Substitutions in a minibinder against an (R)-specific enoyl-CoA hydratase

The target was an (R)-specific enoyl-CoA hydratase from Alphaproteobacteria.

Target sequence: MYSFKDLKVGNSFIEKRKISEKIIKSFAYASRDRNPIHLDEKFAKKTIFKGRIAHGILVASFISSLIGNKFPGPGTIYVSQNLIFKKPVRINDIVTVKVSVKKKIKRKGWCELLTTCLVKNKIVLEGIAVVVPPKKNYINISR

Starting minibinder sequence: VRWTLTVEAEGRDDDDEPYRRRIEEEVDQPPGNNMAELLARMSALIGQFPNPRSIRARIRRDD

Backbone model:
Amino acid sequence: MYSFKDLKVGNSFIEKRKISEKIIKSFAYASRDRNPIHLDEKFAKKTIFKGRIAHGILVASFISSLIGNKFPGPGTIYVSQNLIFKKPVRINDIVTVKVSVKKKIKRKGWCELLTTCLVKNKIVLEGIAVVVPPKKNYINISR
Amino acid sequence: VRWTLTVEAEGRDDDDEPYRRRIEEEVDQPPGNNMAELLARMSALIGQFPNPRSIRARIRRDD
């Protein structure tokens, strides 16, 4: 994990996630978003997308996962997230998730993070997260 | 803790007529991290827009 003091403007973290049929079904169950555009290929082929697309928010959840699990990591608290959904994401797409430190607000201990998802080098989702990074005490844990 | 969820989208409805609409919802959540539940609620809001060409969303803590 990375505390407010550890983070510098320009620091970034990247990971890749695959949109599998399994993760789409799991997300539909957990979110209760069972829109057939995500689940039913016959239905989806009749839409302007000409096939199933992933839930936009499923893709956005990869940003939340990276922030909460890795960068800045456990203990990070969300203040806000804005999102612009630019392109549909499809089954079996590999999503590159990038989070980089855009700005530090020292008075509040907040970081603005540029958050971007790409498929085949094209931005499909982008936005700004405002977070409170974890506090780090070298001896504060399990002791 | 109060959160504001905002979705603005444009596209064409099922009659091929252009639209641009905005939905805003306030949600009270217990203290702590509720991002998964907020994202699930946001997904339902986005689902109300037919055939979207563009979608902008925001999840913001009010305090």

All structures and changes in binding described here came from computation, and none was measured.

1. The first trial combined M35Q in the binder's helix with A57R in its third strand. M35 had rested against target Y78, and A57 had made a backbone hydrogen bond with target L83. Relative to the starting design, the pair was predicted to bind far worse. No reliable binding arrangement emerged, so neither substitution could be singled out, though losing a nonpolar contact or crowding the paired strands could have been responsible.

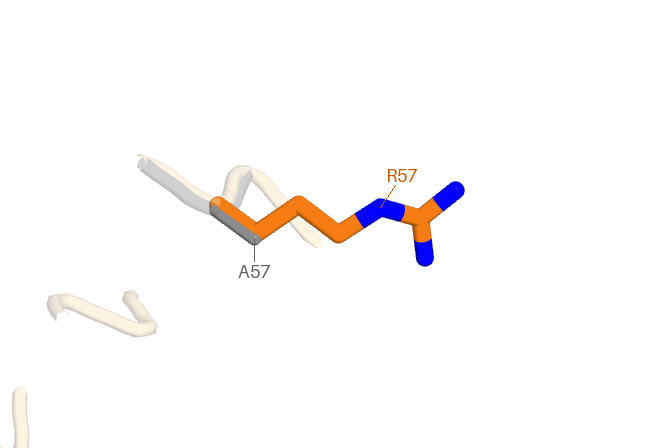
A57R with the old binder overlaid on the new pose and no target residues drawn; close-ups show old side chains in gray, new ones in orange and target residues in blue. Throughout, dashed lines are the polar contacts of just the one model drawn; some don't hold up in repeat predictions, and the text doesn't count them.

2. R58E and R61V changed the third strand, where R58 had touched target N82 and R61 had met target V79 through packing and a backbone hydrogen bond. Built from the starting design, this variant was modelled as neither stronger nor weaker, and was not kept. E58 and V61 preserved those contacts, suggesting that neither depended on arginine's positive charge.

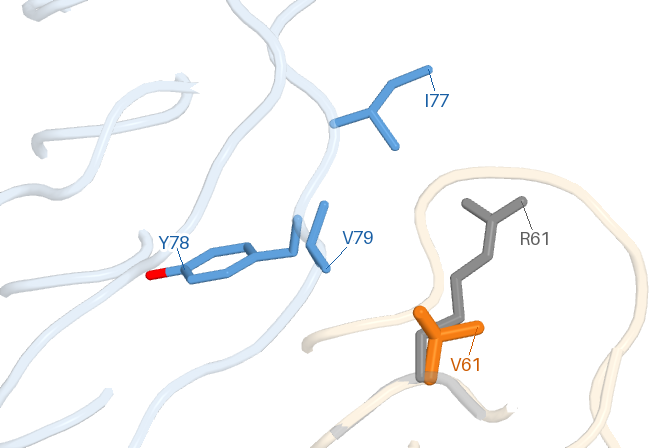
R61V with target I77, Y78 and V79.

3. M35R replaced the methionine against target Y78, while P52I replaced a loop proline that had only grazed target F49. With both in place, the target was predicted to be engaged far worse than by the starting design. The binder could not be placed with confidence. A charge may have suited the Y78 surface poorly, but removing proline could also have altered the loop.

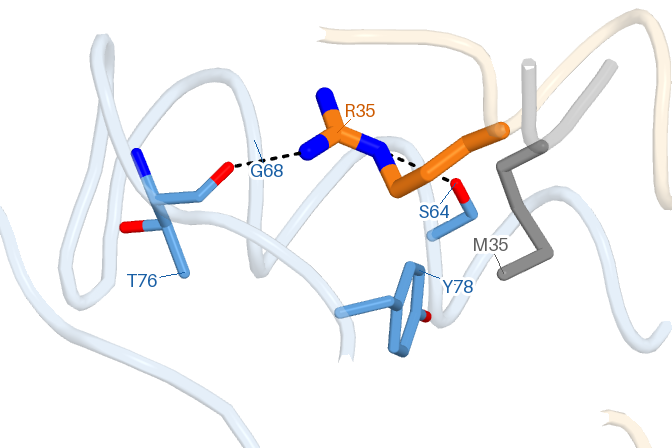
M35R with target S64, G68, T76 and Y78.

4. S43F changed a helix serine that had hydrogen-bonded to target D33 and sat against target F27 and I57. The substitution was computed to be highly unfavorable for binding, and the starting design stayed. No dependable complex was obtained. Phenylalanine could not have replaced the hydrogen bond, and its bulky nonpolar ring probably fitted badly beside the aspartate.

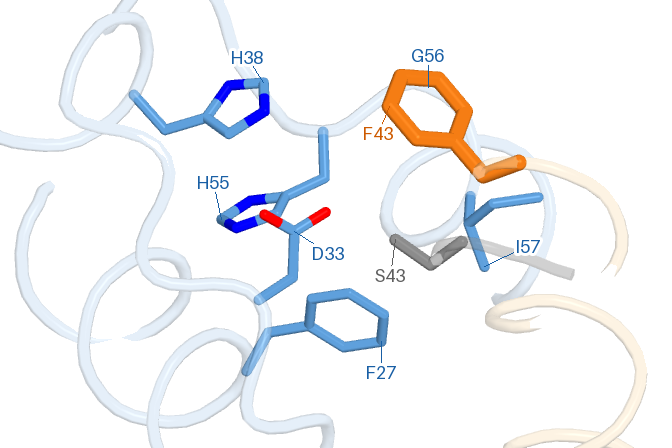
S43F with target F27, D33, H38, H55, G56 and I57.

5. S43H changed the same serine beside target D33, and R56E replaced a third-strand arginine that had lain against target I84. Relative to the starting design, the pair was predicted to bind better, and it became the best design so far. H43 kept the hydrogen bond and packed against target D33, H55 and I57, although the contacts of position 43 with target F27 and of binder A40 with target S31 were lost. E56 still touched I84 and added a hydrogen bond to target N82. Either the larger polar side chain at 43 or the new bond at 56 could have supplied the gain.

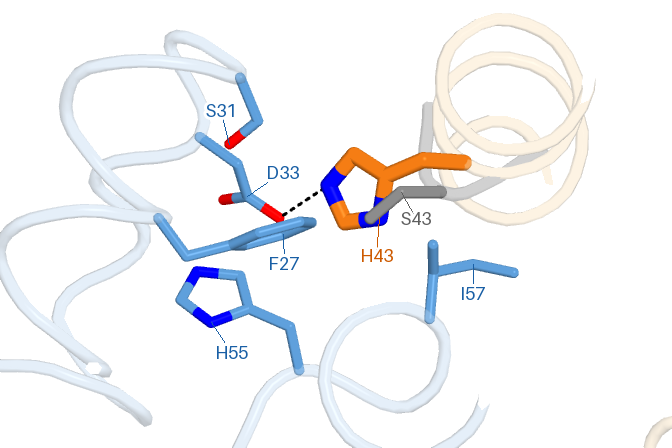
S43H with target F27, S31, D33, H55 and I57.

6. L39Q and H43R both altered the helix. L39 had contacted target I57 and S61, and H43 had bonded to target D33. The variant was modelled as a much weaker binder than the best design so far, and its position on the target was uncertain. Arginine can pair with aspartate but may have been too long here, while glutamine may have spoiled the nonpolar contact with I57.

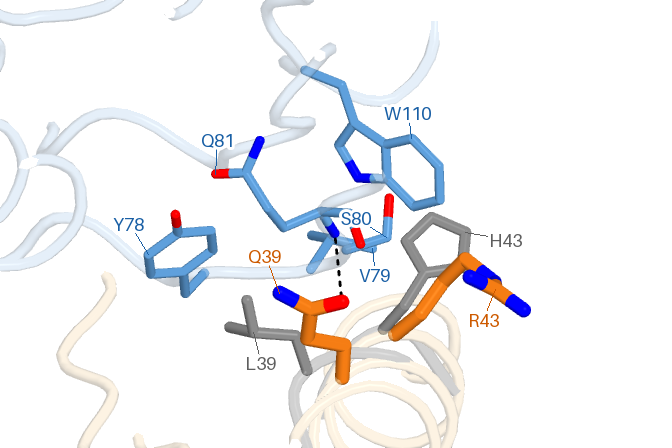
H43R and L39Q, with the old binder overlaid on the new pose, and target Y78, V79, S80, Q81 and W110.

7. R58N alone shortened the third-strand side chain that had leaned on target N82. With it in place, the target was predicted to be engaged better than by the best design so far, so it was carried forward with S43H and R56E. N58 only brushed target Q81 and N82, and the contacts did not explain the improvement.

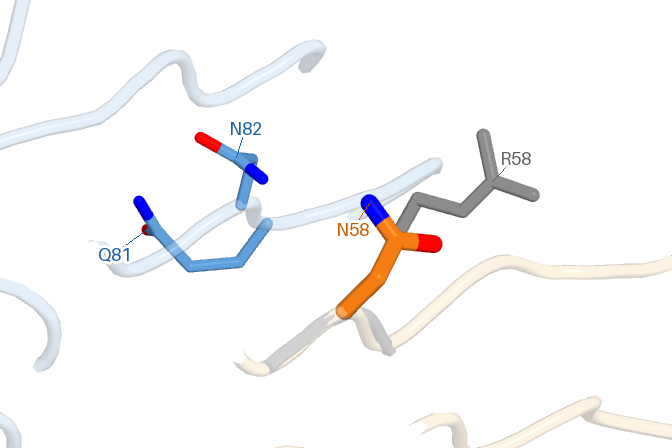
R58N with target Q81 and N82.

8. L39Y enlarged the residue facing target I57 and S61, and H43N replaced the histidine against target D33, H55 and I57. Together they were computed to be about neutral for binding and were not kept. Y39 additionally reached target A60 and S64. N43 kept the D33 hydrogen bond and the I57 contact, trading target H55 for F27, and binder N33 gained a hydrogen bond to the backbone of target Y78. Both substitutions seemed tolerable, although a gain from one could have hidden a loss from the other.

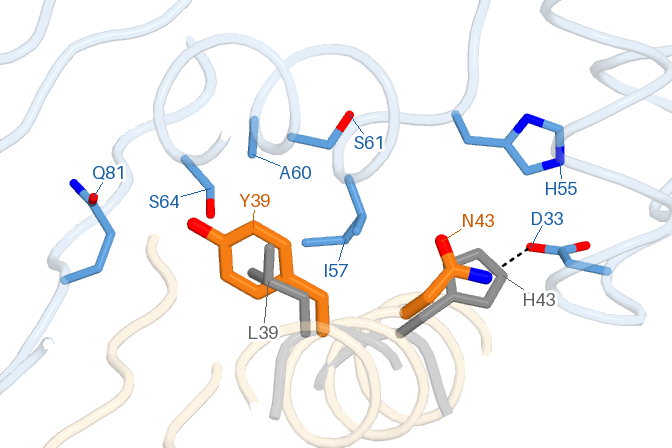
L39Y and H43N with target D33, H55, I57, A60, S61, S64 and Q81.

9. L39A trimmed the leucine on target I57 and S61, and R61L replaced the arginine paired with target V79. Relative to the best design so far, the variant was predicted to bind far worse. A39 hardly reached I57, whereas L61 kept both interactions with V79, and binder N33 gained packing and a hydrogen bond with target Y78. Lost packing at 39 was the likelier cause, especially as another nonpolar residue had been tolerated at 61 in trial 2.

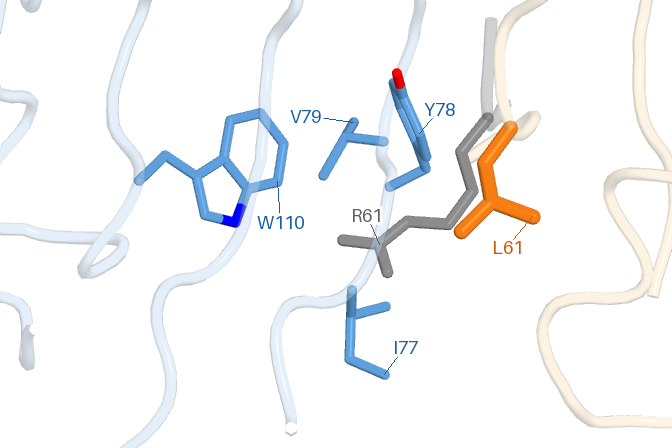
R61L with target I77, Y78, V79 and W110.

10. A57M and R60L fell in the third strand, where A57 had paired with the backbone of target L83 and R60 had touched target S80. Built from the best design so far, this variant was the weaker binder in the prediction. M57 kept the pairing, added a backbone hydrogen bond to target N82 and packed against target L83 and F85, while L60 only skimmed target V79 and S80. Methionine may have crowded the interface, or the reduced S80 contact may have outweighed what it added.

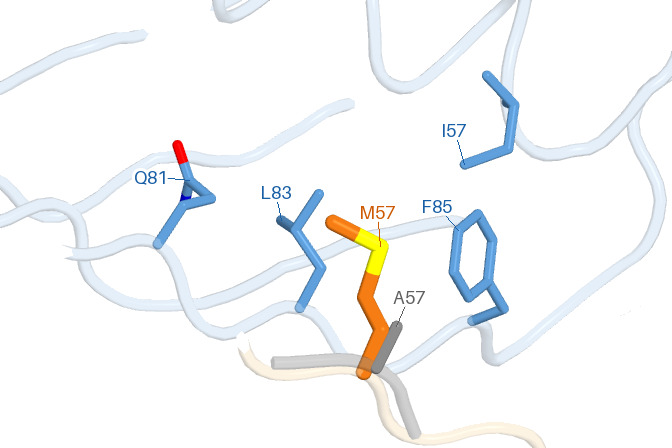
A57M with target I57, Q81, L83 and F85.

11. I55L and I59Q replaced two third-strand isoleucines. I55 had packed against target F85 and bonded to its backbone, and I59 had paired with the backbone of target Q81. With these in place, the target was expected to be engaged far worse than by the best design so far. No trustworthy placement was found. Isoleucine's beta-branched side chain favors strands, so losing two may have destabilized the edge that paired with the target.

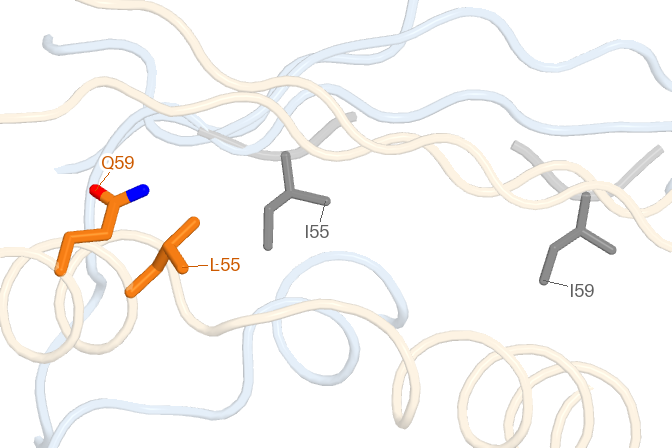
I55L and I59Q, with the old binder overlaid on the new pose and no target residues drawn.

12. L39Y returned alongside A57W. L39 had touched target I57 and S61, and A57 had contributed only its backbone bond with target L83. The combination was computed to be highly unfavorable for binding. Y39 and binder N33 made the same contacts as in trial 8. W57 kept the pairing, added a backbone hydrogen bond to target N82 and pressed against target I57, A60, Q81, L83 and F85. Since Y39 had appeared in a neutral variant, tryptophan was the likelier problem, perhaps because both rings competed for space around I57 and A60.

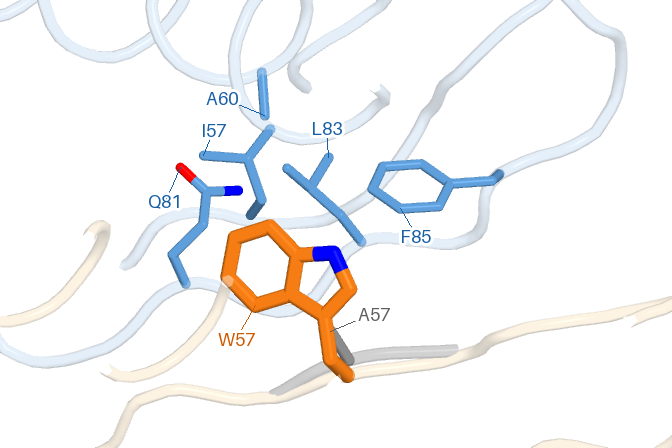
A57W with target I57, A60, Q81, L83 and F85.

13. W3Y changed the first-strand tryptophan lying on target Y78 and V79, and I55Y changed the isoleucine against target F85. Relative to the best design so far, the pair was predicted to bind far worse. Y3 exchanged its packing for a hydrogen bond to the Y78 backbone. Y55 kept both F85 interactions, and binder N58 gained packing and a hydrogen bond with target N82. The new bonds may not have repaid the lost tryptophan packing, though losing a strand-favoring isoleucine could also have mattered.

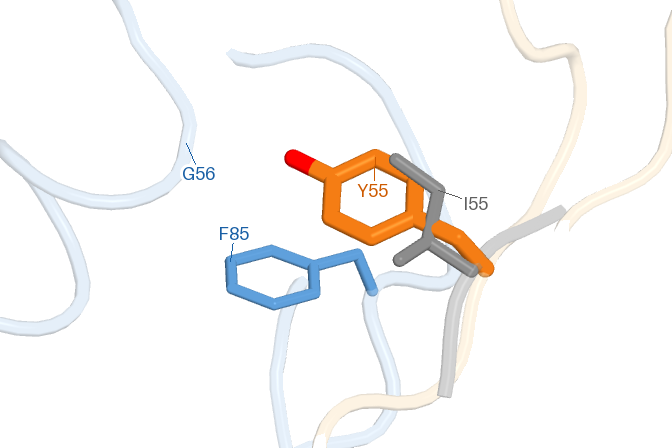
I55Y with target G56 and F85.

14. H43T replaced the histidine bonded to target D33, and N58Q lengthened a side chain that had lightly touched target Q81 and N82. Built from the best design so far, the variant was modelled as the weaker binder. T43 still touched D33 but lost the hydrogen bond and the packing with target H55 and I57. Q58 remained as marginal as N58, which made position 43 the more probable cause.

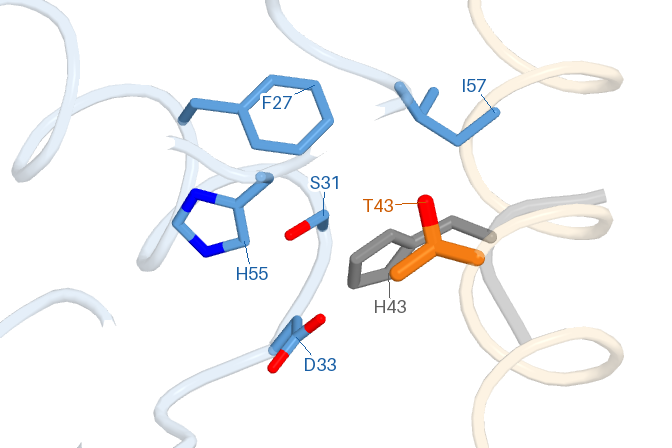
H43T with target F27, S31, D33, H55 and I57.

15. E17R changed a second-strand residue with no lasting target contact, and M35W changed the helix methionine on target Y78. With both in place, the target was predicted to be engaged better than by the best design so far, and both were carried forward. W35 touched target Q81 as well as Y78, while R17 found no consistent partner. The broad aromatic ring was the likelier source of the gain, although an effect of the charge reversal could not be excluded.

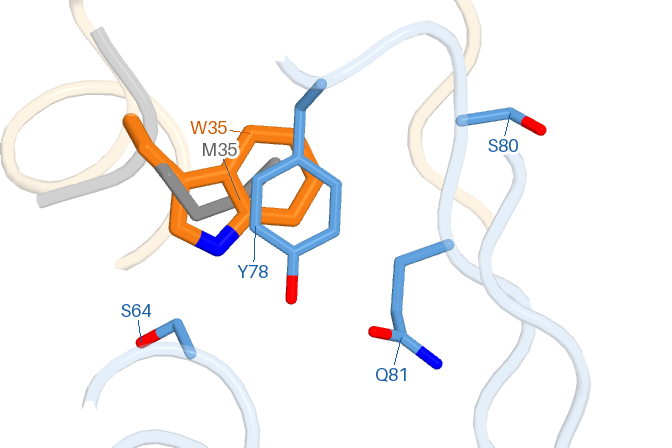
M35W with target S64, Y78, S80 and Q81.

16. E26V in the binder's second strand was paired with P31A in a loop. Neither original residue had made a persistent contact with the target. The pair was computed to be about neutral for binding and was not kept. V26 and A31 made no such contact either, which probably explained the result.

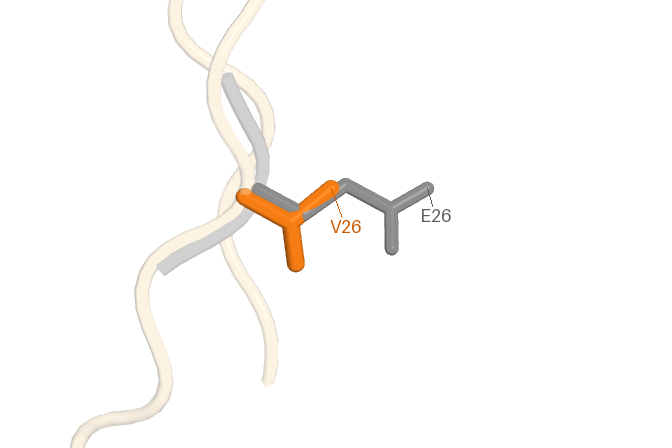
E26V, with no target residue near enough to be drawn.

The best design overall came from trial 15 and carried E17R, M35W, S43H, R56E and R58N. It was predicted to bind far better than the starting design, and its interface was modelled with confidence.

Final sequence: VRWTLTVEAEGRDDDDRPYRRRIEEEVDQPPGNNWAELLARMHALIGQFPNPRSIEANIRRDD

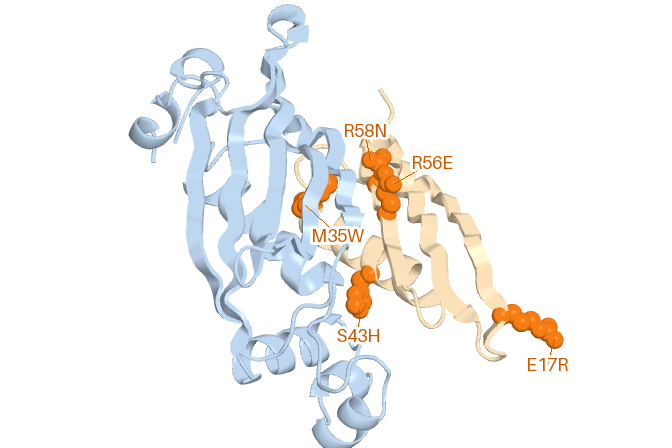
The whole final complex, with the target in pale blue, the binder in pale orange and the side chains that differ from the start as orange spheres.

For this target, the predictions favored a binder strand whose positions 55, 57, 59 and 61 paired with the backbone of target F85, L83, Q81 and V79, respectively. The preferred designs kept isoleucine at 55 and 59 and a small alanine at 57, while 61 tolerated valine. Between these, asparagine at 58 was the only substitution to improve predicted binding on its own. Binder E56 bonded to target N82, and binder R60 touched target S80.

In the helix, the predictions favored a large nonpolar side chain at 35, such as tryptophan against target Y78 and Q81, with binder W3 from the first strand covering target V79. Binder L39, M42 and I46 supplied hydrophobic packing around target I57, and tyrosine appeared tolerable at 39. Position 43 did best with a polar side chain that actually made the hydrogen bond to target D33, such as histidine or possibly asparagine.

The predictions argued most directly against phenylalanine at binder position 43. Other things to avoid, each tested only alongside a second substitution, were glutamine or arginine at 35, alanine or glutamine at 39, arginine or threonine at 43, and replacing W3 or the isoleucines at 55 and 59. Every variant with a larger residue at 57 was also predicted to bind worse, even when it touched more of the target.